An arginine projects from a helix of the target, an HAD-IA family hydrolase from an unclassified Akkermansia, near a short strand rich in valine and tyrosine. A nanobody of 124 residues is modelled against this site. All structures and binding outcomes here are computed, and none comes from an experiment.

Target sequence: MTAFRQLYALFESGGLRSEEFISRGMEITNFQGSADEFSFRWCDIFAPIHPMHDFCAWMKERSVRLVLFSNTNPLHEEEIRKSAFYRFFDNVVYSYVVGEMKPGDGMYEYAVSGLKLDPAETLYVDDLAENILTGKVFGFRSYRFDPMRVEQNVEELKSIFGV

Starting nanobody: DVQLVESGGGLVQPGGSLRLSCAYSGSNSDLYRMDWYRQAPGKERELVAGIRTGSTNYADSTNYADSVKGRFTISRDSAKNTVYLQMNSLKPEDTAVYYCNAEFKARYAFFKYWGQGTQVTVSS

Backbone model:
Amino acid sequence: MTAFRQLYALFESGGLRSEEFISRGMEITNFQGSADEFSFRWCDIFAPIHPMHDFCAWMKERSVRLVLFSNTNPLHEEEIRKSAFYRFFDNVVYSYVVGEMKPGDGMYEYAVSGLKLDPAETLYVDDLAENILTGKVFGFRSYRFDPMRVEQNVEELKSIFGV
Amino acid sequence: DVQLVESGGGLVQPGGSLRLSCAYSGSNSDLYRMDWYRQAPGKERELVAGIRTGSTNYADSTNYADSVKGRFTISRDSAKNTVYLQMNSLKPEDTAVYYCNAEFKARYAFFKYWGQGTQVTVSS
Repeated sequence: MTAFRQLYALFESGGLRSEEFISRGMEITNFQGSADEFSFRWCDIFAPIHPMHDFCAWMKERSVRLVLFSNTNPLHEEEIRKSAFYRFFDNVVYSYVVGEMKPGDGMYEYAVSGLKLDPAETLYVDDLAENILTGKVFGFRSYRFDPMRVEQNVEELKSIFGV
Repeated sequence: DVQLVESGGGLVQPGGSLRLSCAYSGSNSDLYRMDWYRQAPGKERELVAGIRTGSTNYADSTNYADSVKGRFTISRDSAKNTVYLQMNSLKPEDTAVYYCNAEFKARYAFFKYWGQGTQVTVSS
């Protein structure tokens, strides 16, 4: 595991402040530029996913409780908040706040015990196979999302709600 | 359970000012962020301004949509459990229902709550 991968995992588990991540990330990668330039490039990896925005709106029209359940860090959280779809979520669970990443049990334990989600009545959507496996172990009805086929996935998910 | 009540909307002429208030129940120490959204007729609800609460070491942090930057100011009075949106130099394009959205930090999650909205009409 590279030093940067270890730093990233620590940041996503809540073990670093953003300033520490930026400073140590610049050092490890030998980044030539300012801390602001490093932070901008780190945050520039997000792109909007418009079919997911429309799908979230569609679910909220049907009064579905939406929970954002994400491995993330404080810098990426700021970019998530700029997304138009963020407003649709009723609850938000971030790995760096929980202190443990998916597929670690802590995220799923909190979903069940802290948020009181009933796995049998909850649809769990994730694009990583290892996360889906853990979701199924916890009893969630699980759907593996393919980011390369967003529109097809959205249609399949809509059919689960029995339109 | 958190309750939010918006107030301060009304009819105002172009160039005028209004101050919106969002009164919230719930602990100030648990309040993480308050956002103002607006929804004009036939449009989707859009973020207008936000304030993230600070700590002992950090002041509150604010952000604004480009369309309101320089005209609107978001602020917080924790003693009154209220967040304000001061709206100056109002334009007809600012006509909308304005909603507050509060985000409270529980142990390991954020819980989001909406107010019922207050109407702002900018018309000559």

Numbering runs sequentially along each chain and follows no antibody scheme. The target's arginine, Arg81, starts in a salt bridge with binder Glu103. Further along the binder's CDR3 loop, Phe110 and Lys112 form backbone hydrogen bonds with target Val92 and Asp90. Each variant is made from, and compared with, the parent sequence, meaning the best design so far.

How does A109V affect the thermodynamic favourability of binding? It is predicted to stay about the same. Binder Ala109 rests against target Tyr110, whereas the larger valine reaches Val93, Gly114 and Leu115, and binder Phe110 loses touch with target Tyr94. Gains and losses may cancel, and the parent sequence stands.

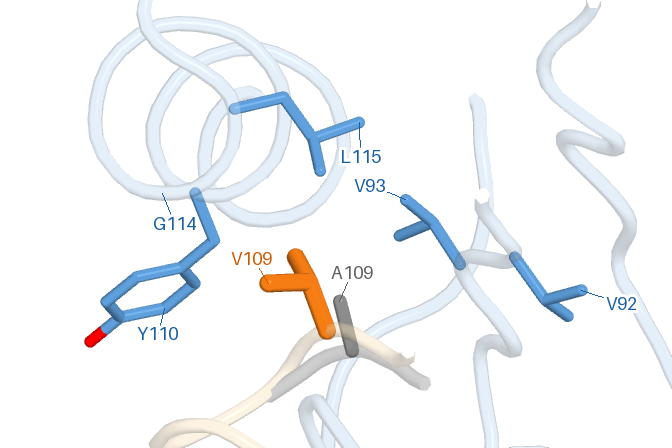
A109V is shown with the old side chain in gray, the new one in orange, and target Val93, Tyr110, Gly114 and Leu115 in blue. Throughout, dashed lines are the polar contacts of just the one model drawn; some don't hold up in repeat predictions, and the text doesn't count them.

What would you expect K112F to do to binding strength, if anything? It is predicted to weaken binding greatly. Besides its backbone pairing, Lys112 lies against target Tyr86, Phe89 and Asp90 and donates a hydrogen bond to the Tyr86 backbone. The variant cannot be placed reliably, perhaps because a rigid ring fits this space poorly. Lysine stays.

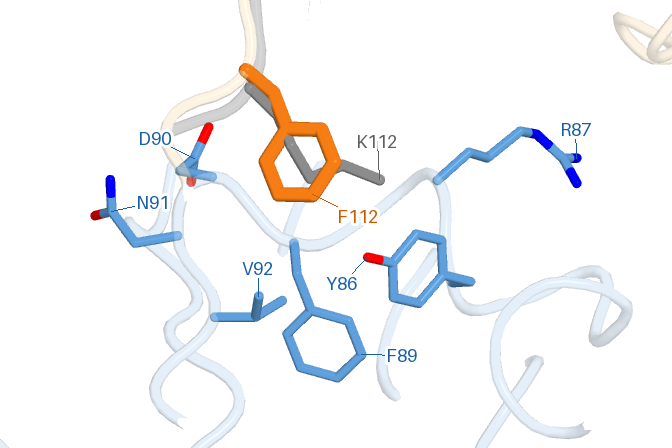
K112F is shown beside target Tyr86, Phe89 and Asp90.

Will the target be bound less tightly after E103D? Yes, far less tightly, according to the prediction. Binder Glu103 pairs with target Arg81 and hydrogen bonds to Tyr86. Aspartate keeps the charge but is one carbon shorter, which may matter with the loop as it sits in this parent sequence. No dependable complex emerges, and the variant is dropped.

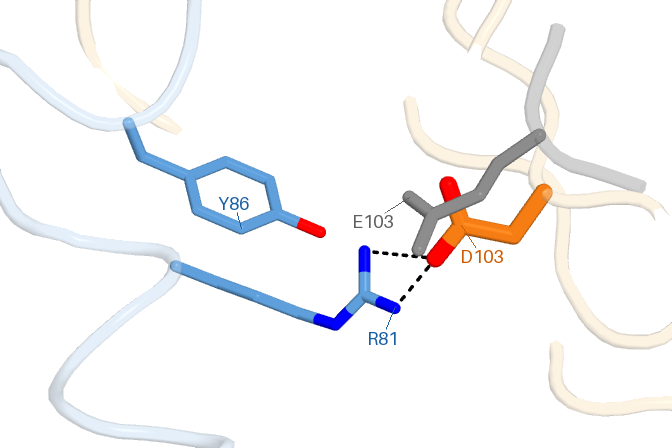
E103D is shown with target Arg81 and Tyr86.

Does F111L improve binding to the target? No, predicted binding is worse. Phe111 in CDR3 contacts target Asn91 and Leu115. Leucine is also hydrophobic but may cover that surface less well, although the variant's placement is too uncertain to tell. Phenylalanine is retained.

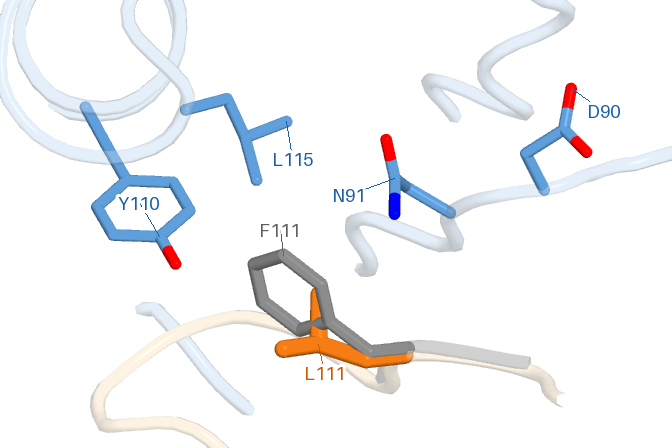
F111L is shown near target Asn91 and Leu115.

What happens to the favourability of binding with K112N? It falls sharply in the prediction, and no reliable binding arrangement is found. Short, polar asparagine probably cannot replace the hydrocarbon stretch that lysine lays against target Tyr86 and Phe89. The parent sequence is unchanged.

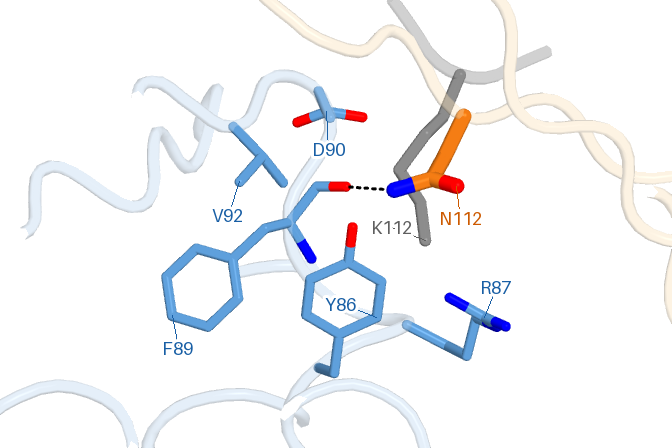
K112N is shown with target Tyr86, Phe89, Asp90 and Val92.

What effect, if any, would you expect from Y108R? Predicted binding hardly changes. Tyr108 in CDR3 touches target Val98 and Tyr110. Arginine keeps the Val98 contact and hydrogen bonds to its backbone, while binder Arg107 gains a backbone hydrogen bond to target Tyr110. These bonds may offset the lost ring packing, but the substitution is not adopted.

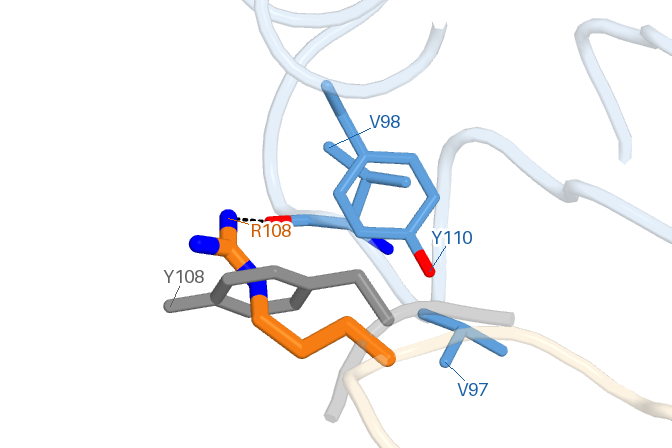
Y108R is shown beside target Val97, Val98 and Tyr110.

Will F110A loosen the hold on the target? Yes, the computed binding is much weaker. Binder Phe110 pairs with the backbone of target Val92 and sets its ring against Val92, Tyr94 and Val97. Alanine could still make the backbone bond, yet the variant has no trustworthy placement, suggesting that side-chain packing matters here. It is discarded.

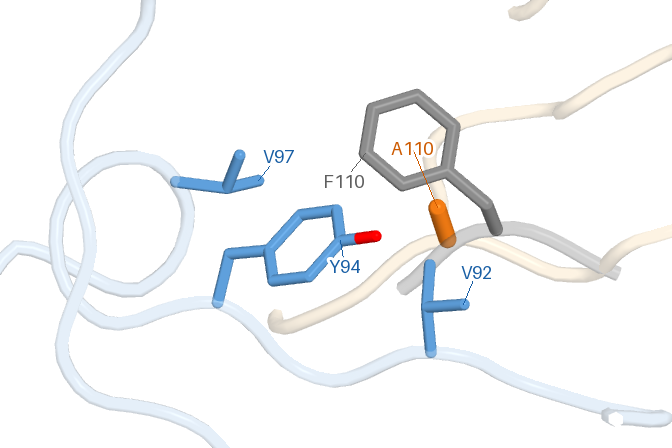
F110A is shown with target Val92, Tyr94 and Val97.

Do K105R, Y108H, A109V and K112L together improve binding? Yes, predicted binding improves, and this variant becomes the parent sequence. Leu112 gives up lysine's hydrogen bond to target Tyr86, but keeps the packing and backbone pairing and adds target Val92. Val109 reaches target Val93, Gly114 and Leu115, His108 keeps tyrosine's partners, and Arg105, like the lysine before it, only grazes target Val97.

Outside CDR3, binder Arg33 gains a salt bridge with target Glu78, and framework contacts rearrange around target Arg81 and Arg87. Better hydrophobic fit is a plausible explanation, but no single substitution can take the credit.

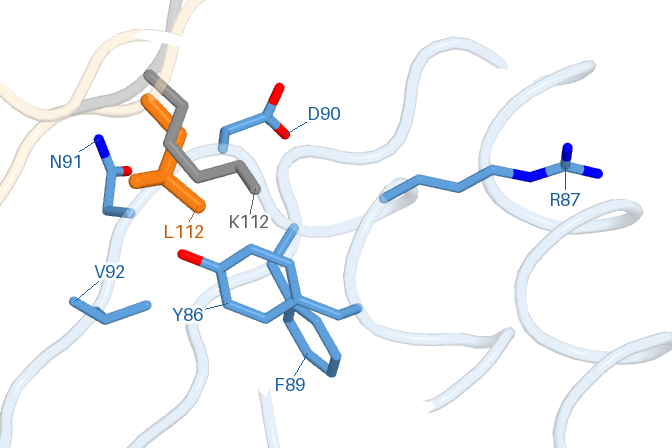
K112L is shown among target Tyr86, Phe89, Asp90 and Val92.

How is the favourability of binding affected by combining R33E, N101S, E103K and L112A? It is computed to drop steeply, leaving no credible complex. The charge reversals could turn attraction into repulsion where binder Arg33 meets target Glu78 and binder Glu103 meets target Arg81. Alanine also removes most of Leu112's packing surface, while binder Asn101 only brushes target Tyr86 to begin with. The effects cannot be separated, and none of the substitutions is kept.

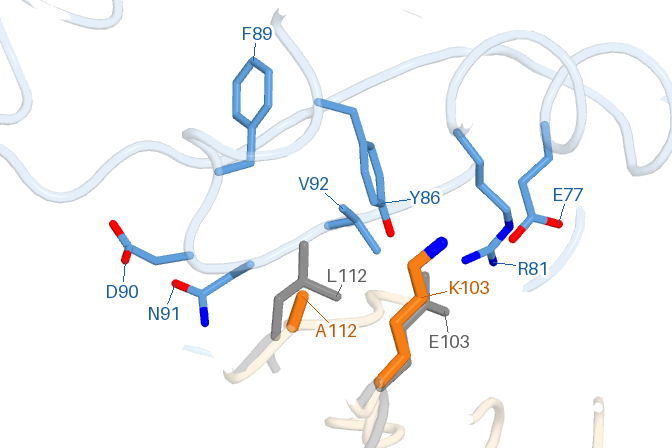
L112A and E103K are overlaid on the earlier design's pose, near target Glu77, Arg81, Tyr86 and Phe89.

What would you expect F111Q to do to the strength of binding? The prediction is a large loss. Binder Phe111 leans on target Leu115, and polar glutamine is probably a poor partner for that hydrophobic side chain. The variant's own contacts cannot be established, and phenylalanine stays.

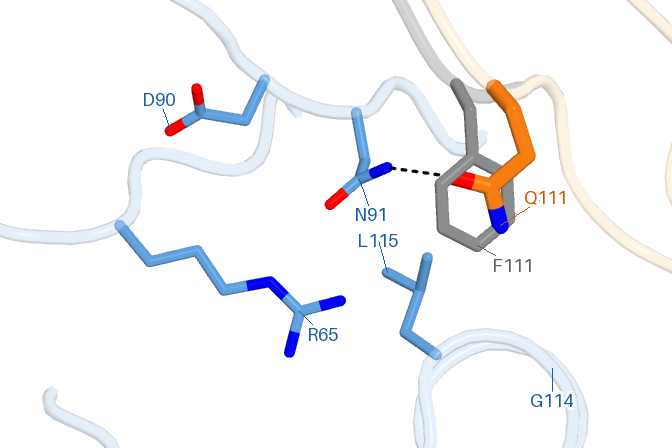
F111Q is shown near target Asn91, Gly114 and Leu115.

Will the target be held less tightly after Y58E, V109K, F110L and F111L? Yes, modelled binding is far weaker, with no reliable placement. Lysine brings a charge to Val109's largely nonpolar patch, and the leucines replace rings that contact target Val92, Val97 and Leu115. Tyr58 in CDR2 scarcely meets target Arg17. F111L is unfavourable alone in the starting design and may contribute, but the blame cannot be apportioned. The parent sequence stands.

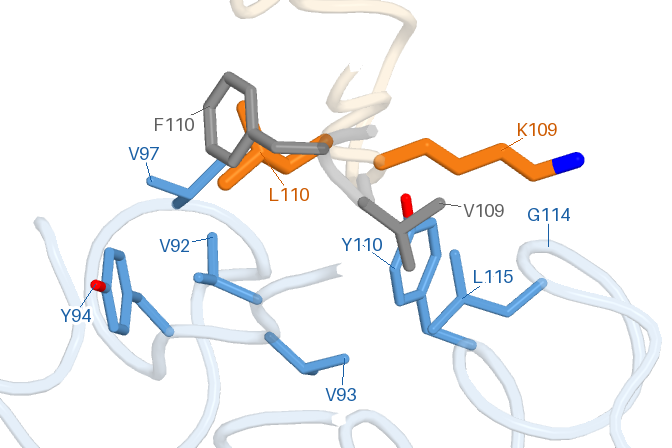
F110L and V109K are shown with target Val92, Val93, Val97 and Leu115.

Does F110I improve binding to the target? Yes, by a large predicted margin, and the variant becomes the parent sequence. Isoleucine keeps the backbone bond and packing with target Val92 and touches Tyr94 in place of Val97. Its beta-branched side chain favours an extended backbone, which may suit pairing with the target's strand.

Binder Arg105 now hydrogen bonds to target Tyr96, and binder Arg107 to the backbone of target Gly114. The gain comes even though binder Arg33 and Arg52 lose their salt bridges to target Glu78, and Glu103 its bridge to target Arg81.

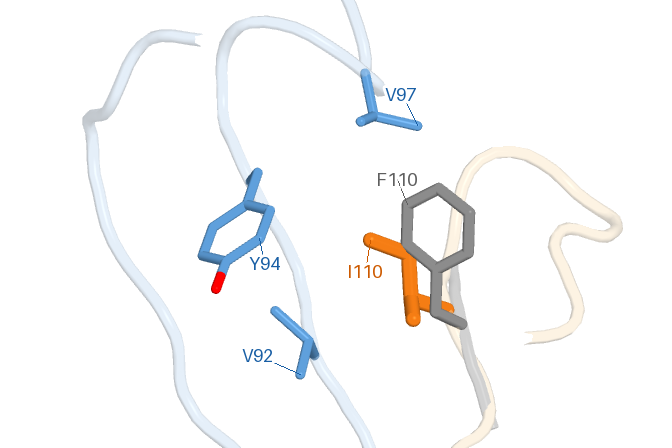
F110I is shown against target Val92, Tyr94 and Val97.

How does R105M change the favourability of binding? It goes down in the prediction. Methionine rests on target Val97 but gives up arginine's hydrogen bond to Tyr96, and binder Val109 and Leu112 lose contact with target Tyr110 and Phe89, respectively. A new bond from binder Tyr32 to target Tyr96 and restored salt bridges to Glu78 and Arg81 apparently do not compensate. Arginine stays.

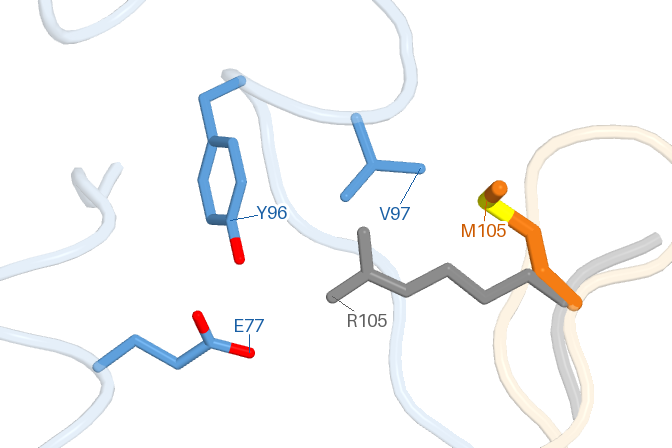
R105M is shown with target Glu77, Tyr96 and Val97.

What, if anything, should L112I do to binding strength? It is predicted to weaken it. Isoleucine preserves the backbone bond to target Asp90 and the packing with Tyr86 and Val92, but misses Phe89. Branching closer to the backbone may fill this space less well. Salt bridges to target Glu78 and Arg81 again return without a net benefit, and leucine is retained.

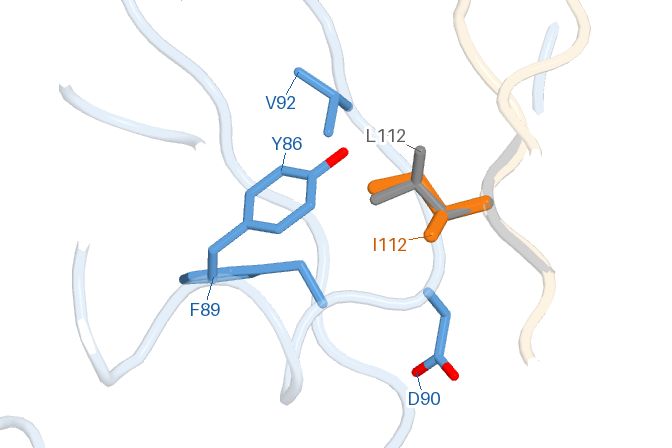
L112I is shown beside target Tyr86, Phe89, Asp90 and Val92.

Will the target be bound less tightly if E103D is made in the current parent sequence? No, it is predicted to be bound more tightly, and the substitution is carried forward. Here binder Glu103 sits near the like-charged target Glu77 with no salt bridge to Arg81. Aspartate remains near Glu77 but forms that bridge, and binder Arg33 regains target Glu78, although binder Arg105 comes close to the positive Arg81.

The same substitution is strongly unfavourable in the starting design, so the intervening CDR3 changes may have positioned the loop to suit a shorter acid. The contacts alone do not fully explain the reversal.

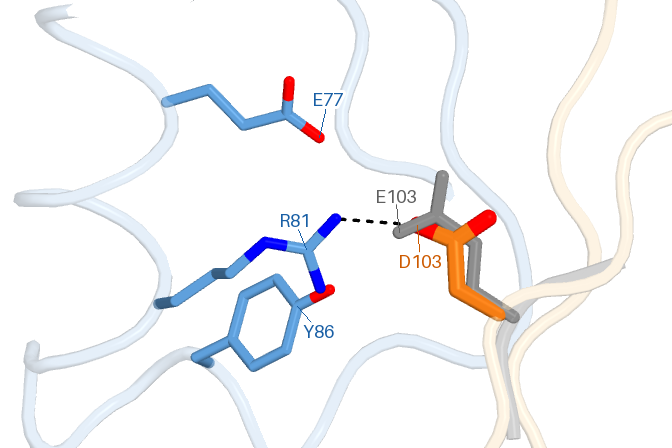
E103D is shown with target Glu77, Arg81 and Tyr86.

This variant is the best design overall. It carries E103D, K105R, Y108H, A109V, F110I and K112L, has a confidently modelled interface, and is predicted to bind far better than the starting nanobody.

Final sequence: DVQLVESGGGLVQPGGSLRLSCAYSGSNSDLYRMDWYRQAPGKERELVAGIRTGSTNYADSTNYADSVKGRFTISRDSAKNTVYLQMNSLKPEDTAVYYCNADFRARHVIFLYWGQGTQVTVSS

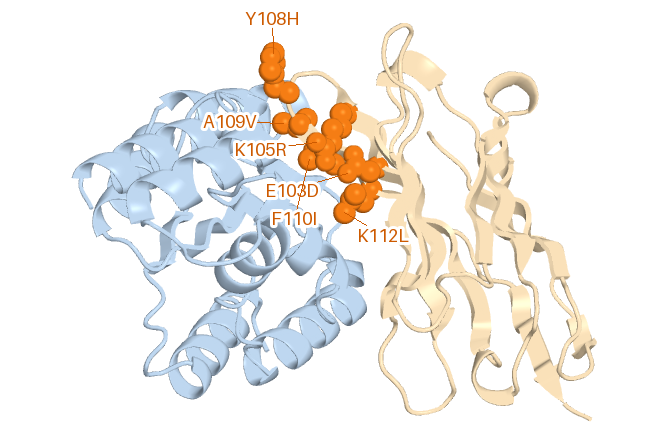
The whole final complex is shown with the target in pale blue, the binder in pale orange, and side chains that differ from the start as orange spheres.

Against this target, the predictions favour a CDR3 that pairs its backbone with target Asp90 and Val92 and covers the neighbouring surface with well-fitted hydrophobic side chains. Of the residues tried in the binder, isoleucine is preferred at 110 and phenylalanine at 111, while leucine at 112 does better than its isomer. Positions 108 and 109 appear more tolerant. Around this core, the predictions favour binder Arg105 facing target Tyr96 and Glu77, and an acid at 103 facing target Arg81, with its best length depending on the rest of the loop.

They argue against alanine at 110, leucine or glutamine at 111, phenylalanine or asparagine at 112, and methionine at 105. Charge reversals at 33 and 103 and lysine at 109 are also suspect, though they are tried only in combinations. Extra salt bridges do not appear to be worth a poorer fit along the target's strand and its adjoining hydrophobic surface.